User: The target is a DUF4440 domain-containing protein from Bacteroidota.

Target sequence: MKKLYNTLLFFCFSLGIITAQEKLSDINKSEILEVFNQQELAWNRGDIPAFMEGYWKSEDLAFSGSSGAVFGWEATKERYLKSYPDTTAMGKLTFEVIKLQQVKDGVAQMIGSFYLKRTIGDLSGYFTLVWRKFDGQWVIISDHTSSAN

Starting binder: NEDDDEEEYQLRMSLMNAVVDDDKEAAAAYISALAKFYSPETIEAMREALANGNSLRLRILLYQ

Predicted complex (target, then binder):
Amino acid sequence: MKKLYNTLLFFCFSLGIITAQEKLSDINKSEILEVFNQQELAWNRGDIPAFMEGYWKSEDLAFSGSSGAVFGWEATKERYLKSYPDTTAMGKLTFEVIKLQQVKDGVAQMIGSFYLKRTIGDLSGYFTLVWRKFDGQWVIISDHTSSAN
Amino acid sequence: NEDDDEEEYQLRMSLMNAVVDDDKEAAAAYISALAKFYSPETIEAMREALANGNSLRLRILLYQ
Repeated sequence: MKKLYNTLLFFCFSLGIITAQEKLSDINKSEILEVFNQQELAWNRGDIPAFMEGYWKSEDLAFSGSSGAVFGWEATKERYLKSYPDTTAMGKLTFEVIKLQQVKDGVAQMIGSFYLKRTIGDLSGYFTLVWRKFDGQWVIISDHTSSAN
Repeated sequence: NEDDDEEEYQLRMSLMNAVVDDDKEAAAAYISALAKFYSPETIEAMREALANGNSLRLRILLYQ
């Protein structure tokens, strides 16, 4: 009886994991990671406009963090430009992807972390990104980022 | 287990930090430390990606 309950519980966990976590295709995973890698490279050359190309160019883009929420691609870009006015403030960015999973066809969720190495003081934190495919292009439609400090 | 997951996460982050810093010696050491989590074929592909400066390929290999 106790052995049977343990076996059933393990089987239910396995089924729940499978049913809750639709597999993101290798092609879609590579496409998302390419956009994300290009954002990291753009940041590390001081190019915030190029970094912003990974985001949905819409008034409905949502960006939120410790300083509150902004909506829209232009407002998000201006927030980045104001917060990071030069390469000293931008530092060197490292992304780490912790989890990348499909939510539905054409929609994925990414959990990850960032580290900014800066002479004026390092920053780090975690993020949740929602990605959506529009016309063959993956972009970030929602970004929540929190700082570790 | 959680200790292995945390170790793997920290090693992957340390590797990507070393790549961003262009510290090829440190990056190679972190790839070797990741061998307990990846197949030998994947580790060799990571070394090739590092040698070629292919950060996209390296990131794809880490998340396979």

All structures and outcomes here are computed predictions, and real binding may differ.

In the first round, does the binder replacement Asn17Arg strengthen binding?

Reply: Yes, predicted binding is much stronger, and this becomes the baseline. In the binder's first helix, Asn17 packs against and hydrogen-bonds to target Thr94. Arginine keeps the packing and reaches target Tyr115, resting against it and hydrogen-bonding there instead. Its length and polar tip probably suit this stretch of strand.

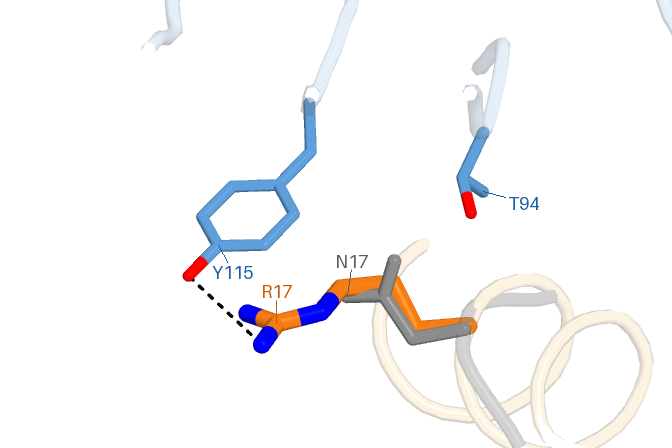
Asn17Arg beside Thr94 and Tyr115, with the old side chain gray, the new one orange and target residues blue. Throughout, dashed lines are the polar contacts of just the one model drawn; the discussion ignores those that don't recur across predictions.

User: Would Arg17Phe make a stronger or weaker binder?

Reply: Much weaker, by prediction, so arginine stays. The ring touches more of the target, adding Lys92, Leu93 and Lys117, but cannot hydrogen-bond to Tyr115. Binder Tyr9 also leaves target Ile98, and binder Arg12 loses its bond to the Val97 backbone. Wider packing apparently cannot replace the polar contacts.

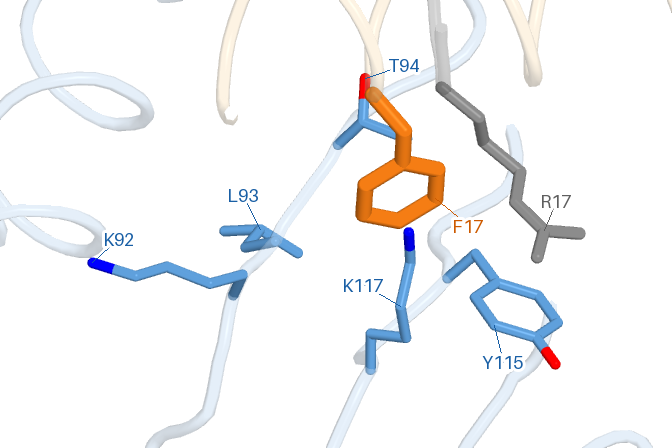
Arg17Phe with target Lys92, Leu93, Thr94, Tyr115 and Lys117.

User: Does Val20Gly leave binding increased, decreased or unchanged?

Reply: Decreased in the model, so valine is kept. Val20 rests on target Thr94. Glycine trades that for a backbone hydrogen bond to target Lys92, while binder Arg17 loses its bond to Tyr115. Valine may help seat the helix, which glycine also tends to loosen.

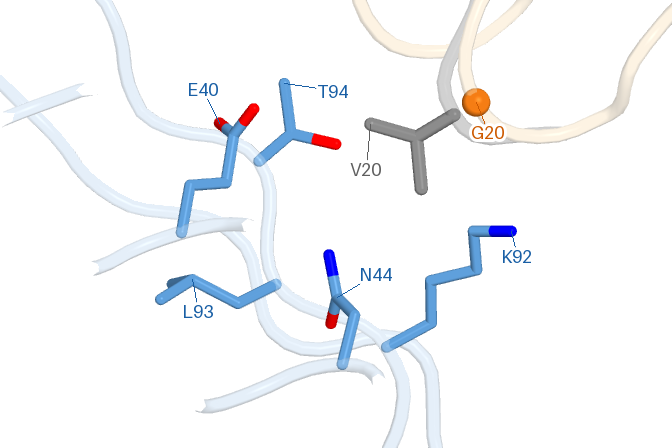
Val20Gly near target Lys92, Leu93 and Thr94.

User: True or false: Arg12Glu, Arg17Glu, Leu56Ser and Ile60Val together change binding very little.

Reply: False; expected binding deteriorates sharply, and the baseline stands. No reliable complex emerges. Glu12 could repel target Glu96, formerly its position's salt-bridge partner, and Arg17 is gone. In the fourth helix, smaller side chains replace Leu56, against target Glu34 and Asn37, and Ile60, against Leu33. Any could contribute.

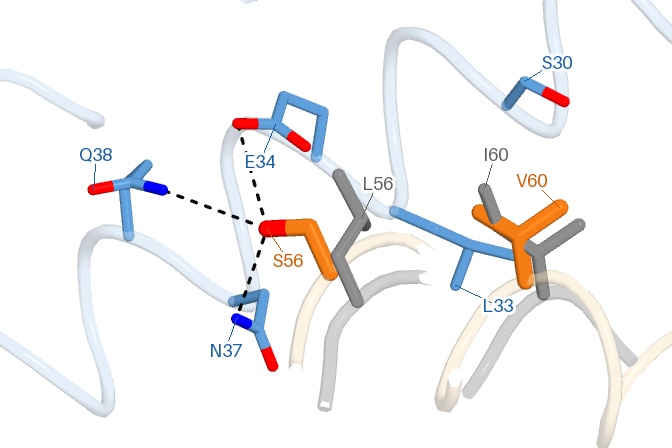
Leu56Ser and Ile60Val near target Leu33, Glu34 and Asn37.

User: Is binding impaired by Arg12Leu, Val20Ile, Asp21Asn and Tyr63Lys?

Reply: Yes, severely in the prediction, and all are dropped. The binder has no dependable placement. The set removes the charges pairing Arg12 with target Glu96 and Asp21 with target Lys117, plus the ring lying on target Val97, but their effects cannot be separated.

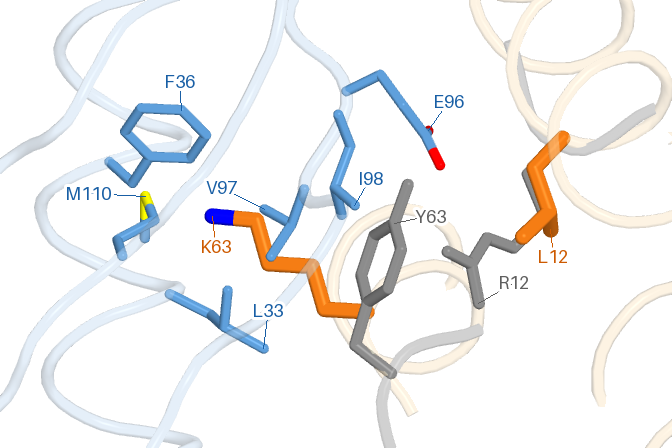
Tyr63Lys and Arg12Leu, overlaid on the earlier pose, near target Glu96 and Val97.

User: Do Tyr9Arg and Ser32Asp strengthen binding?

Reply: Yes, modelled binding improves, and both enter the baseline. Arg9 keeps tyrosine's packing on target Ile98 but gives up Glu96 and a hydrogen bond to Ser113. Binder Arg12 loses its bonds to target Glu96 and Val97, and position 32, in the second helix, has no lasting target contact either way. The contacts don't explain this gain.

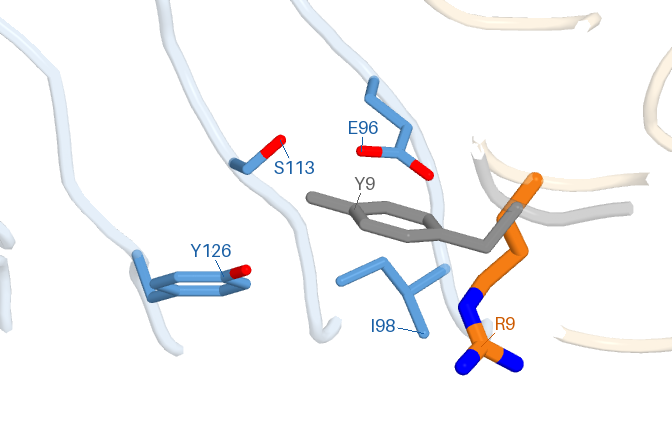
Tyr9Arg among target Glu96, Ile98 and Ser113.

User: With Glu6Ile, Arg9Tyr, Met13Phe and Leu58Ile, is the binder stronger or weaker?

Reply: Weaker, as computed, so none is kept. Tyr9 regains target Glu96 and Ser113, and Phe13 adds Ser113 to methionine's contacts with Thr94, Glu96 and Tyr115. Positions 6 and 58 make no consistent contact. Undoing part of the previous round may matter, but no single cause is isolated.

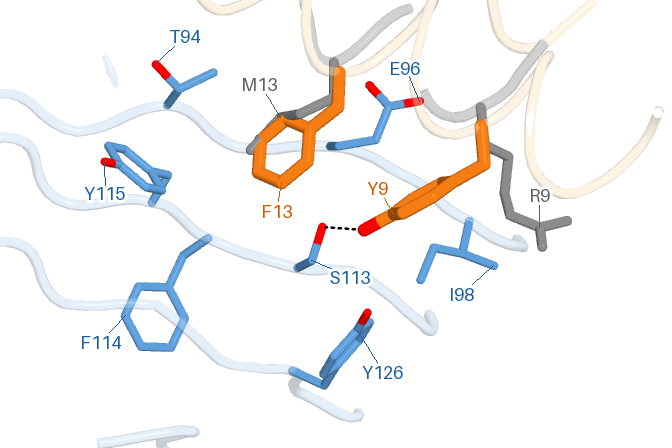
Met13Phe and Arg9Tyr with target Thr94, Glu96, Ile98, Ser113 and Tyr115.

User: How would you classify the effect of Tyr63His?

Reply: Predicted binding is essentially unchanged, and tyrosine stays. Near the end of the fourth helix, either ring packs on target Val97. His63 adds hydrogen bonds to target Lys29 and the Val97 backbone, while binder Arg17 loses its bond to Tyr115. These may offset each other.

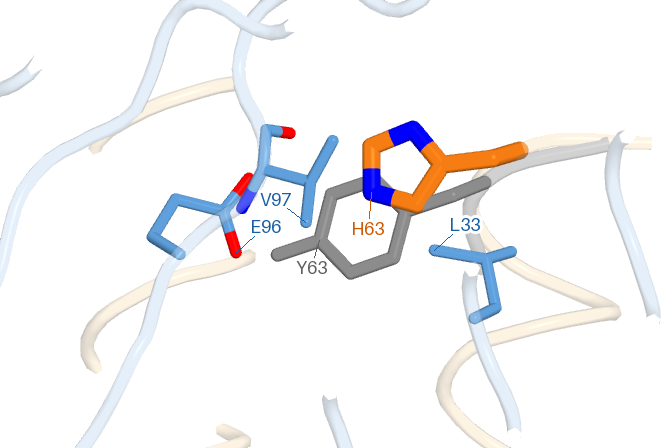
Tyr63His beside target Leu33, Glu96 and Val97.

User: True or false: Asp21Tyr, Ser55Ala, Ile60Val and Tyr63Trp make little difference.

Reply: False; computed binding falls steeply, with no trustworthy pose, so the baseline holds. Tyr21 cannot form a salt bridge with target Lys117, Ala55 lacks the hydroxyl that bonds to target Asn37, and tryptophan may crowd Val97. The individual costs are unknown.

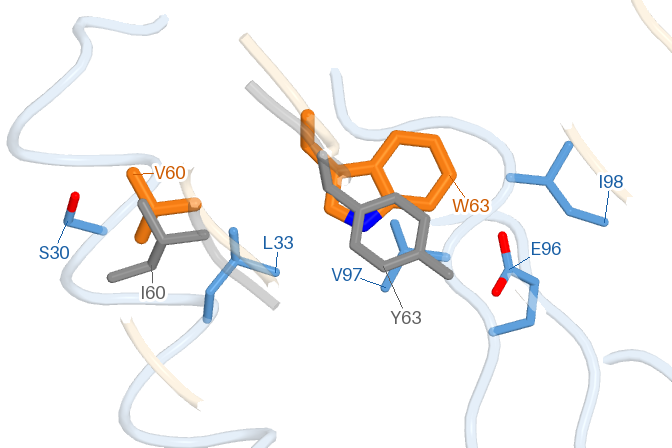
Tyr63Trp and Ile60Val near target Ser30, Leu33 and Val97.

User: Do Arg9Glu and Val20Ala impair binding?

Reply: Yes, the model expects a large loss, and both are discarded. Glu9 still touches target Ile98 and adds a hydrogen bond to Tyr126. Ala20, like glycine, exchanges Thr94 packing for a backbone bond to Lys92, and binder Ser55 loses target Asn37. Shrinking position 20 again looks unhelpful, though the charge reversal may share the blame.

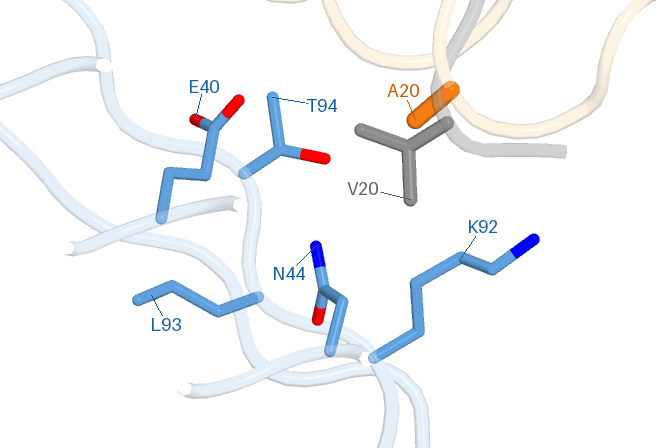
Val20Ala near target Lys92, Leu93 and Thr94.

User: Does Leu56Met strengthen binding?

Reply: No, predicted binding is far weaker, so leucine remains. Methionine keeps target Glu34 and Asn37 and extends to Gln38, but binder Val20 comes off target Thr94. The longer, flexible chain may seat the binder less well against the target helix.

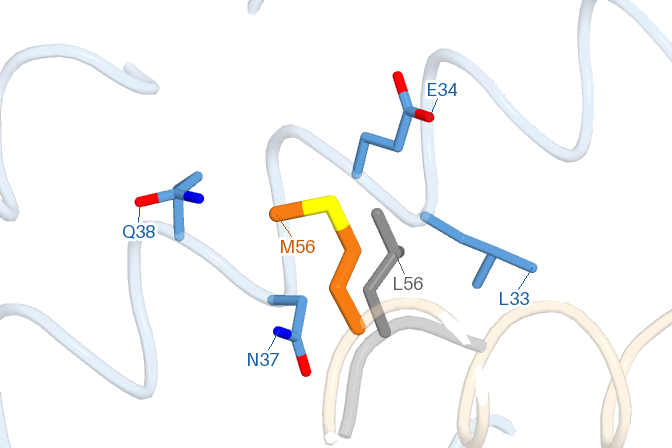
Leu56Met against target Glu34, Asn37 and Gln38.

User: Would Arg17Lys, Ser55Ala, Leu56Phe and Ile60Ala give a stronger or weaker binder?

Reply: Far weaker in the model, and the baseline is retained. With no credible pose, explanations are tentative. Lysine may not reproduce arginine's hold on target Tyr115, Ala55 loses the hydroxyl for Asn37, and Phe56 and Ala60 reshape the face meeting the target helix.

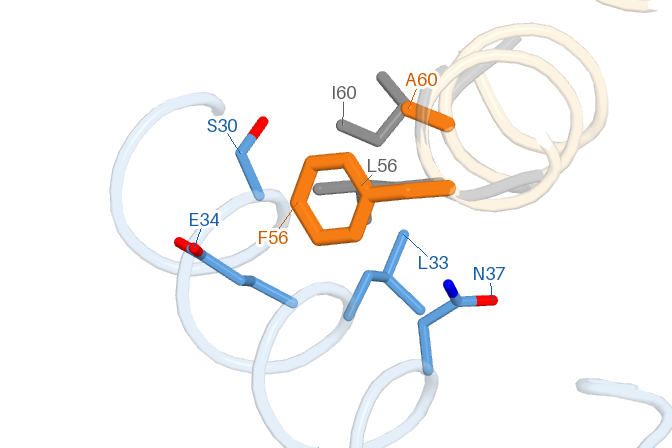
Leu56Phe and Ile60Ala, overlaid on the earlier pose, near target Leu33, Glu34 and Asn37.

User: Is binding increased, decreased or unchanged by Val20Ile, Leu56Val, Arg59His and Tyr63His?

Reply: Greatly decreased, by prediction, so none carries forward. The binder's position becomes uncertain. Arg59, in the fourth helix, forms a salt bridge with target Glu40 and hydrogen bonds with Asn37 and the Phe95 backbone. Shorter, mostly neutral histidine probably cannot span these, though other residues change too.

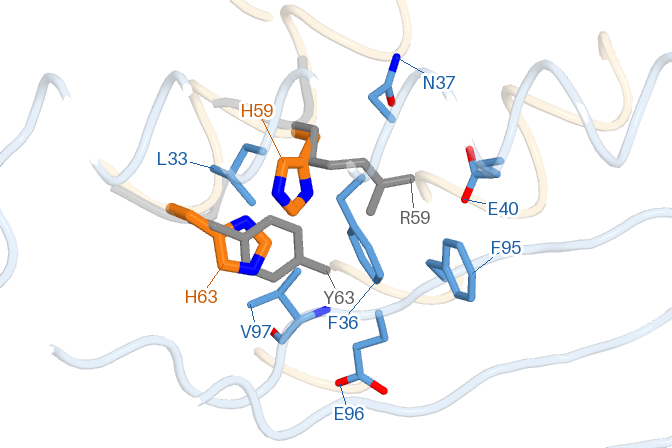
Arg59His and Tyr63His, overlaid on the earlier pose, near target Asn37, Glu40, Phe95 and Val97.

User: True or false: Val20Asn with Arg59Tyr barely alters binding.

Reply: False; expected binding drops heavily, and both are rejected. No convincing complex forms. Asparagine puts a polar group where valine meets target Thr94, and tyrosine has no positive charge for target Glu40. Either could be responsible.

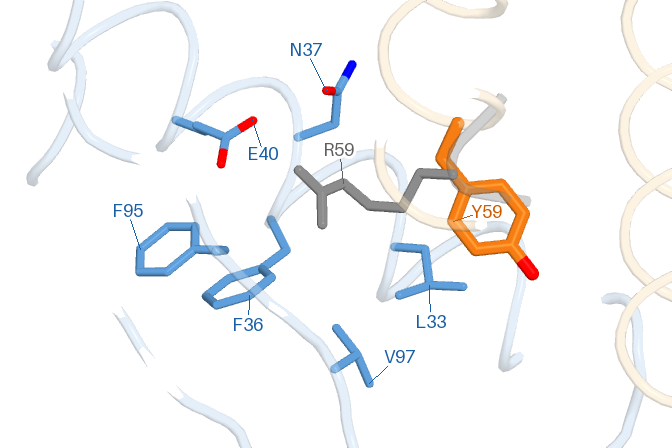
Arg59Tyr near target Asn37, Glu40 and Phe95.

User: Is binding impaired by Met13Lys, Leu56Asp, Arg59Lys and Tyr63Phe?

Reply: Yes, strongly as modelled, leaving the baseline in place. The pose is again unreliable. Charges replace two nonpolar packing residues, and Asp56 may repel target Glu34. Lys59 stays positive but lacks arginine's broad hydrogen-bonding head. None is tested alone.

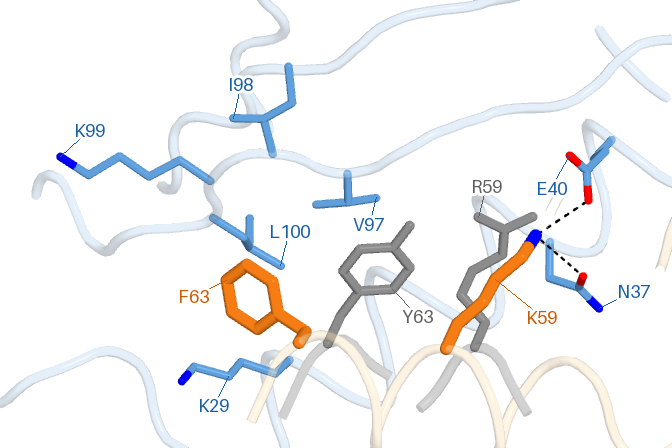
Tyr63Phe and Arg59Lys near target Asn37, Glu40 and Val97.

User: Do Asp3Glu, Asn54Asp, Leu56Ile and Tyr63His strengthen binding?

Reply: Yes, predicted binding is stronger, and all four join the baseline. Ile56 keeps target Glu34 and Asn37 and adds nonpolar Leu41. His63 keeps Val97, adds Leu33 and hydrogen-bonds through its backbone to Lys29. Binder Arg59 now also packs against Asn37 and Phe95. Positions 3 and 54 have no stable target contacts. Since Tyr63His alone made little difference, isoleucine is a plausible but unproven contributor.

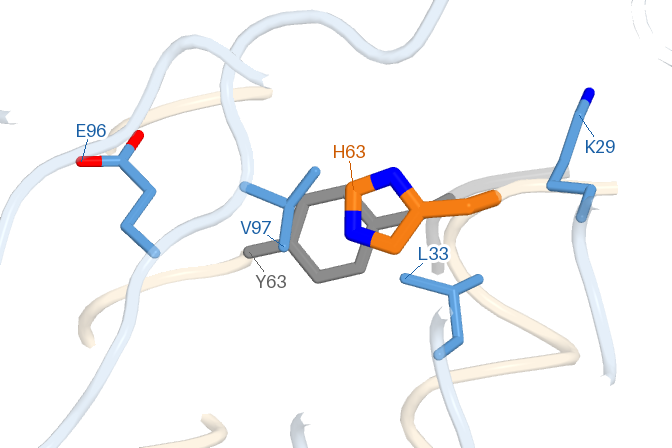
Tyr63His with target Lys29, Leu33 and Val97.

User: Is the binder stronger or weaker with His63Asp?

Reply: Weaker in the prediction, so histidine stays. Aspartate gains a salt bridge with target Lys29 but abandons Leu33 and Val97. Binder Arg9, Arg17 and Asp21 also lose interactions with Ile98, Tyr115 and Lys117, respectively. A ring seems to suit this nonpolar patch better than a small charged group.

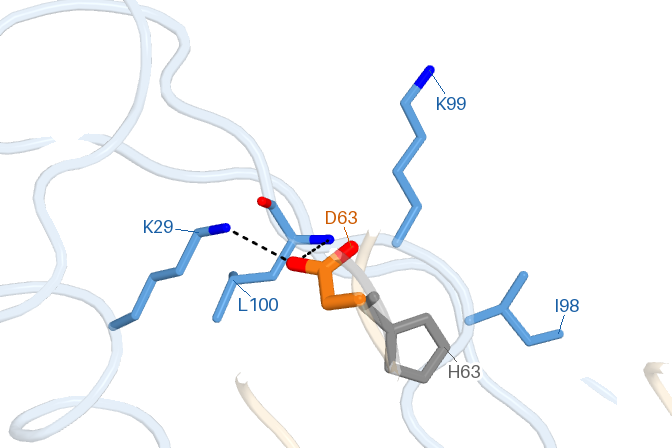
His63Asp near target Lys29 and Ile98, with the old binder overlaid on the new pose.

User: How would you classify Val20Ile with Ile56Ala?

Reply: Computed binding is greatly decreased, and neither is kept. Ile20 leaves target Thr94 for Glu40, Asn44 and Lys92, while Ala56 retains only Asn37. Binder Arg17 loses Thr94 and its bond to Tyr115, and Arg59 stops packing on Phe95. Extra bulk at 20, missing bulk at 56, or both may unsettle the fit.

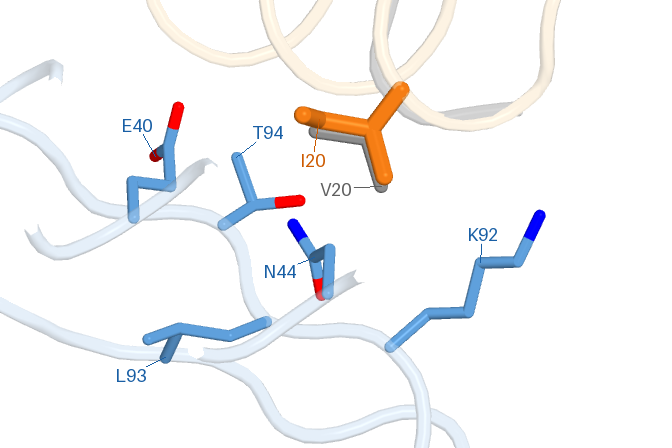
Val20Ile among target Glu40, Asn44, Lys92 and Thr94.

User: Which design is best overall, and what does this target want?

Reply: The best carries Asp3Glu, Tyr9Arg, Asn17Arg, Ser32Asp, Asn54Asp, Leu56Ile and Tyr63His. It has a confidently modelled interface and far stronger predicted binding than the start.

Final binder: NEEDDEEERQLRMSLMRAVVDDDKEAAAAYIDALAKFYSPETIEAMREALANGDSIRLRILLHQ

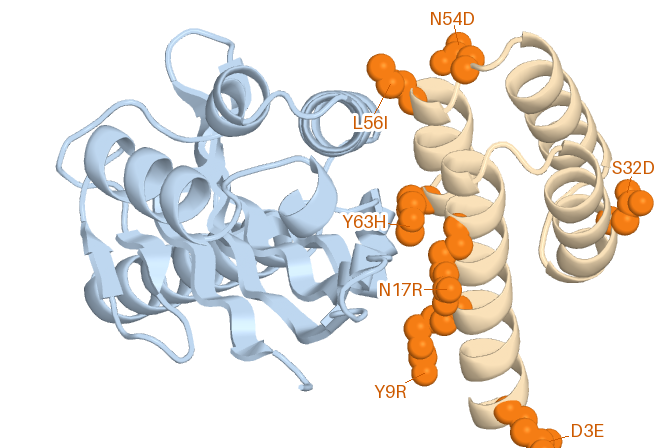
The final complex, with the target pale blue, the binder pale orange and side chains changed from the start as orange spheres.

Reply: On the binder's first helix, the predictions most clearly favor a long, hydrogen-bonding arginine at 17, reaching target Thr94 and Tyr115, and a compact valine at 20 on Thr94. The best design also places Arg9 on Ile98, Met13 on Thr94 and Glu96, and acidic Asp21 opposite Lys117, though these are never varied alone.

On the fourth helix, they favor isoleucine or leucine at 56 against target Glu34 and Asn37, and histidine or tyrosine at 63 against Val97. Arg59 links target Asn37, Glu40 and Phe95, flanked by Ser55's hydroxyl on Asn37 and nonpolar Ile60 on Ser30 and Leu33. Every variant changing these three fares much worse, but always with other replacements present.

The predictions argue against phenylalanine at 17, glycine at 20, methionine at 56 and aspartate at 63. Each makes a new contact yet lowers expected binding, so judge a replacement also by what it disturbs elsewhere.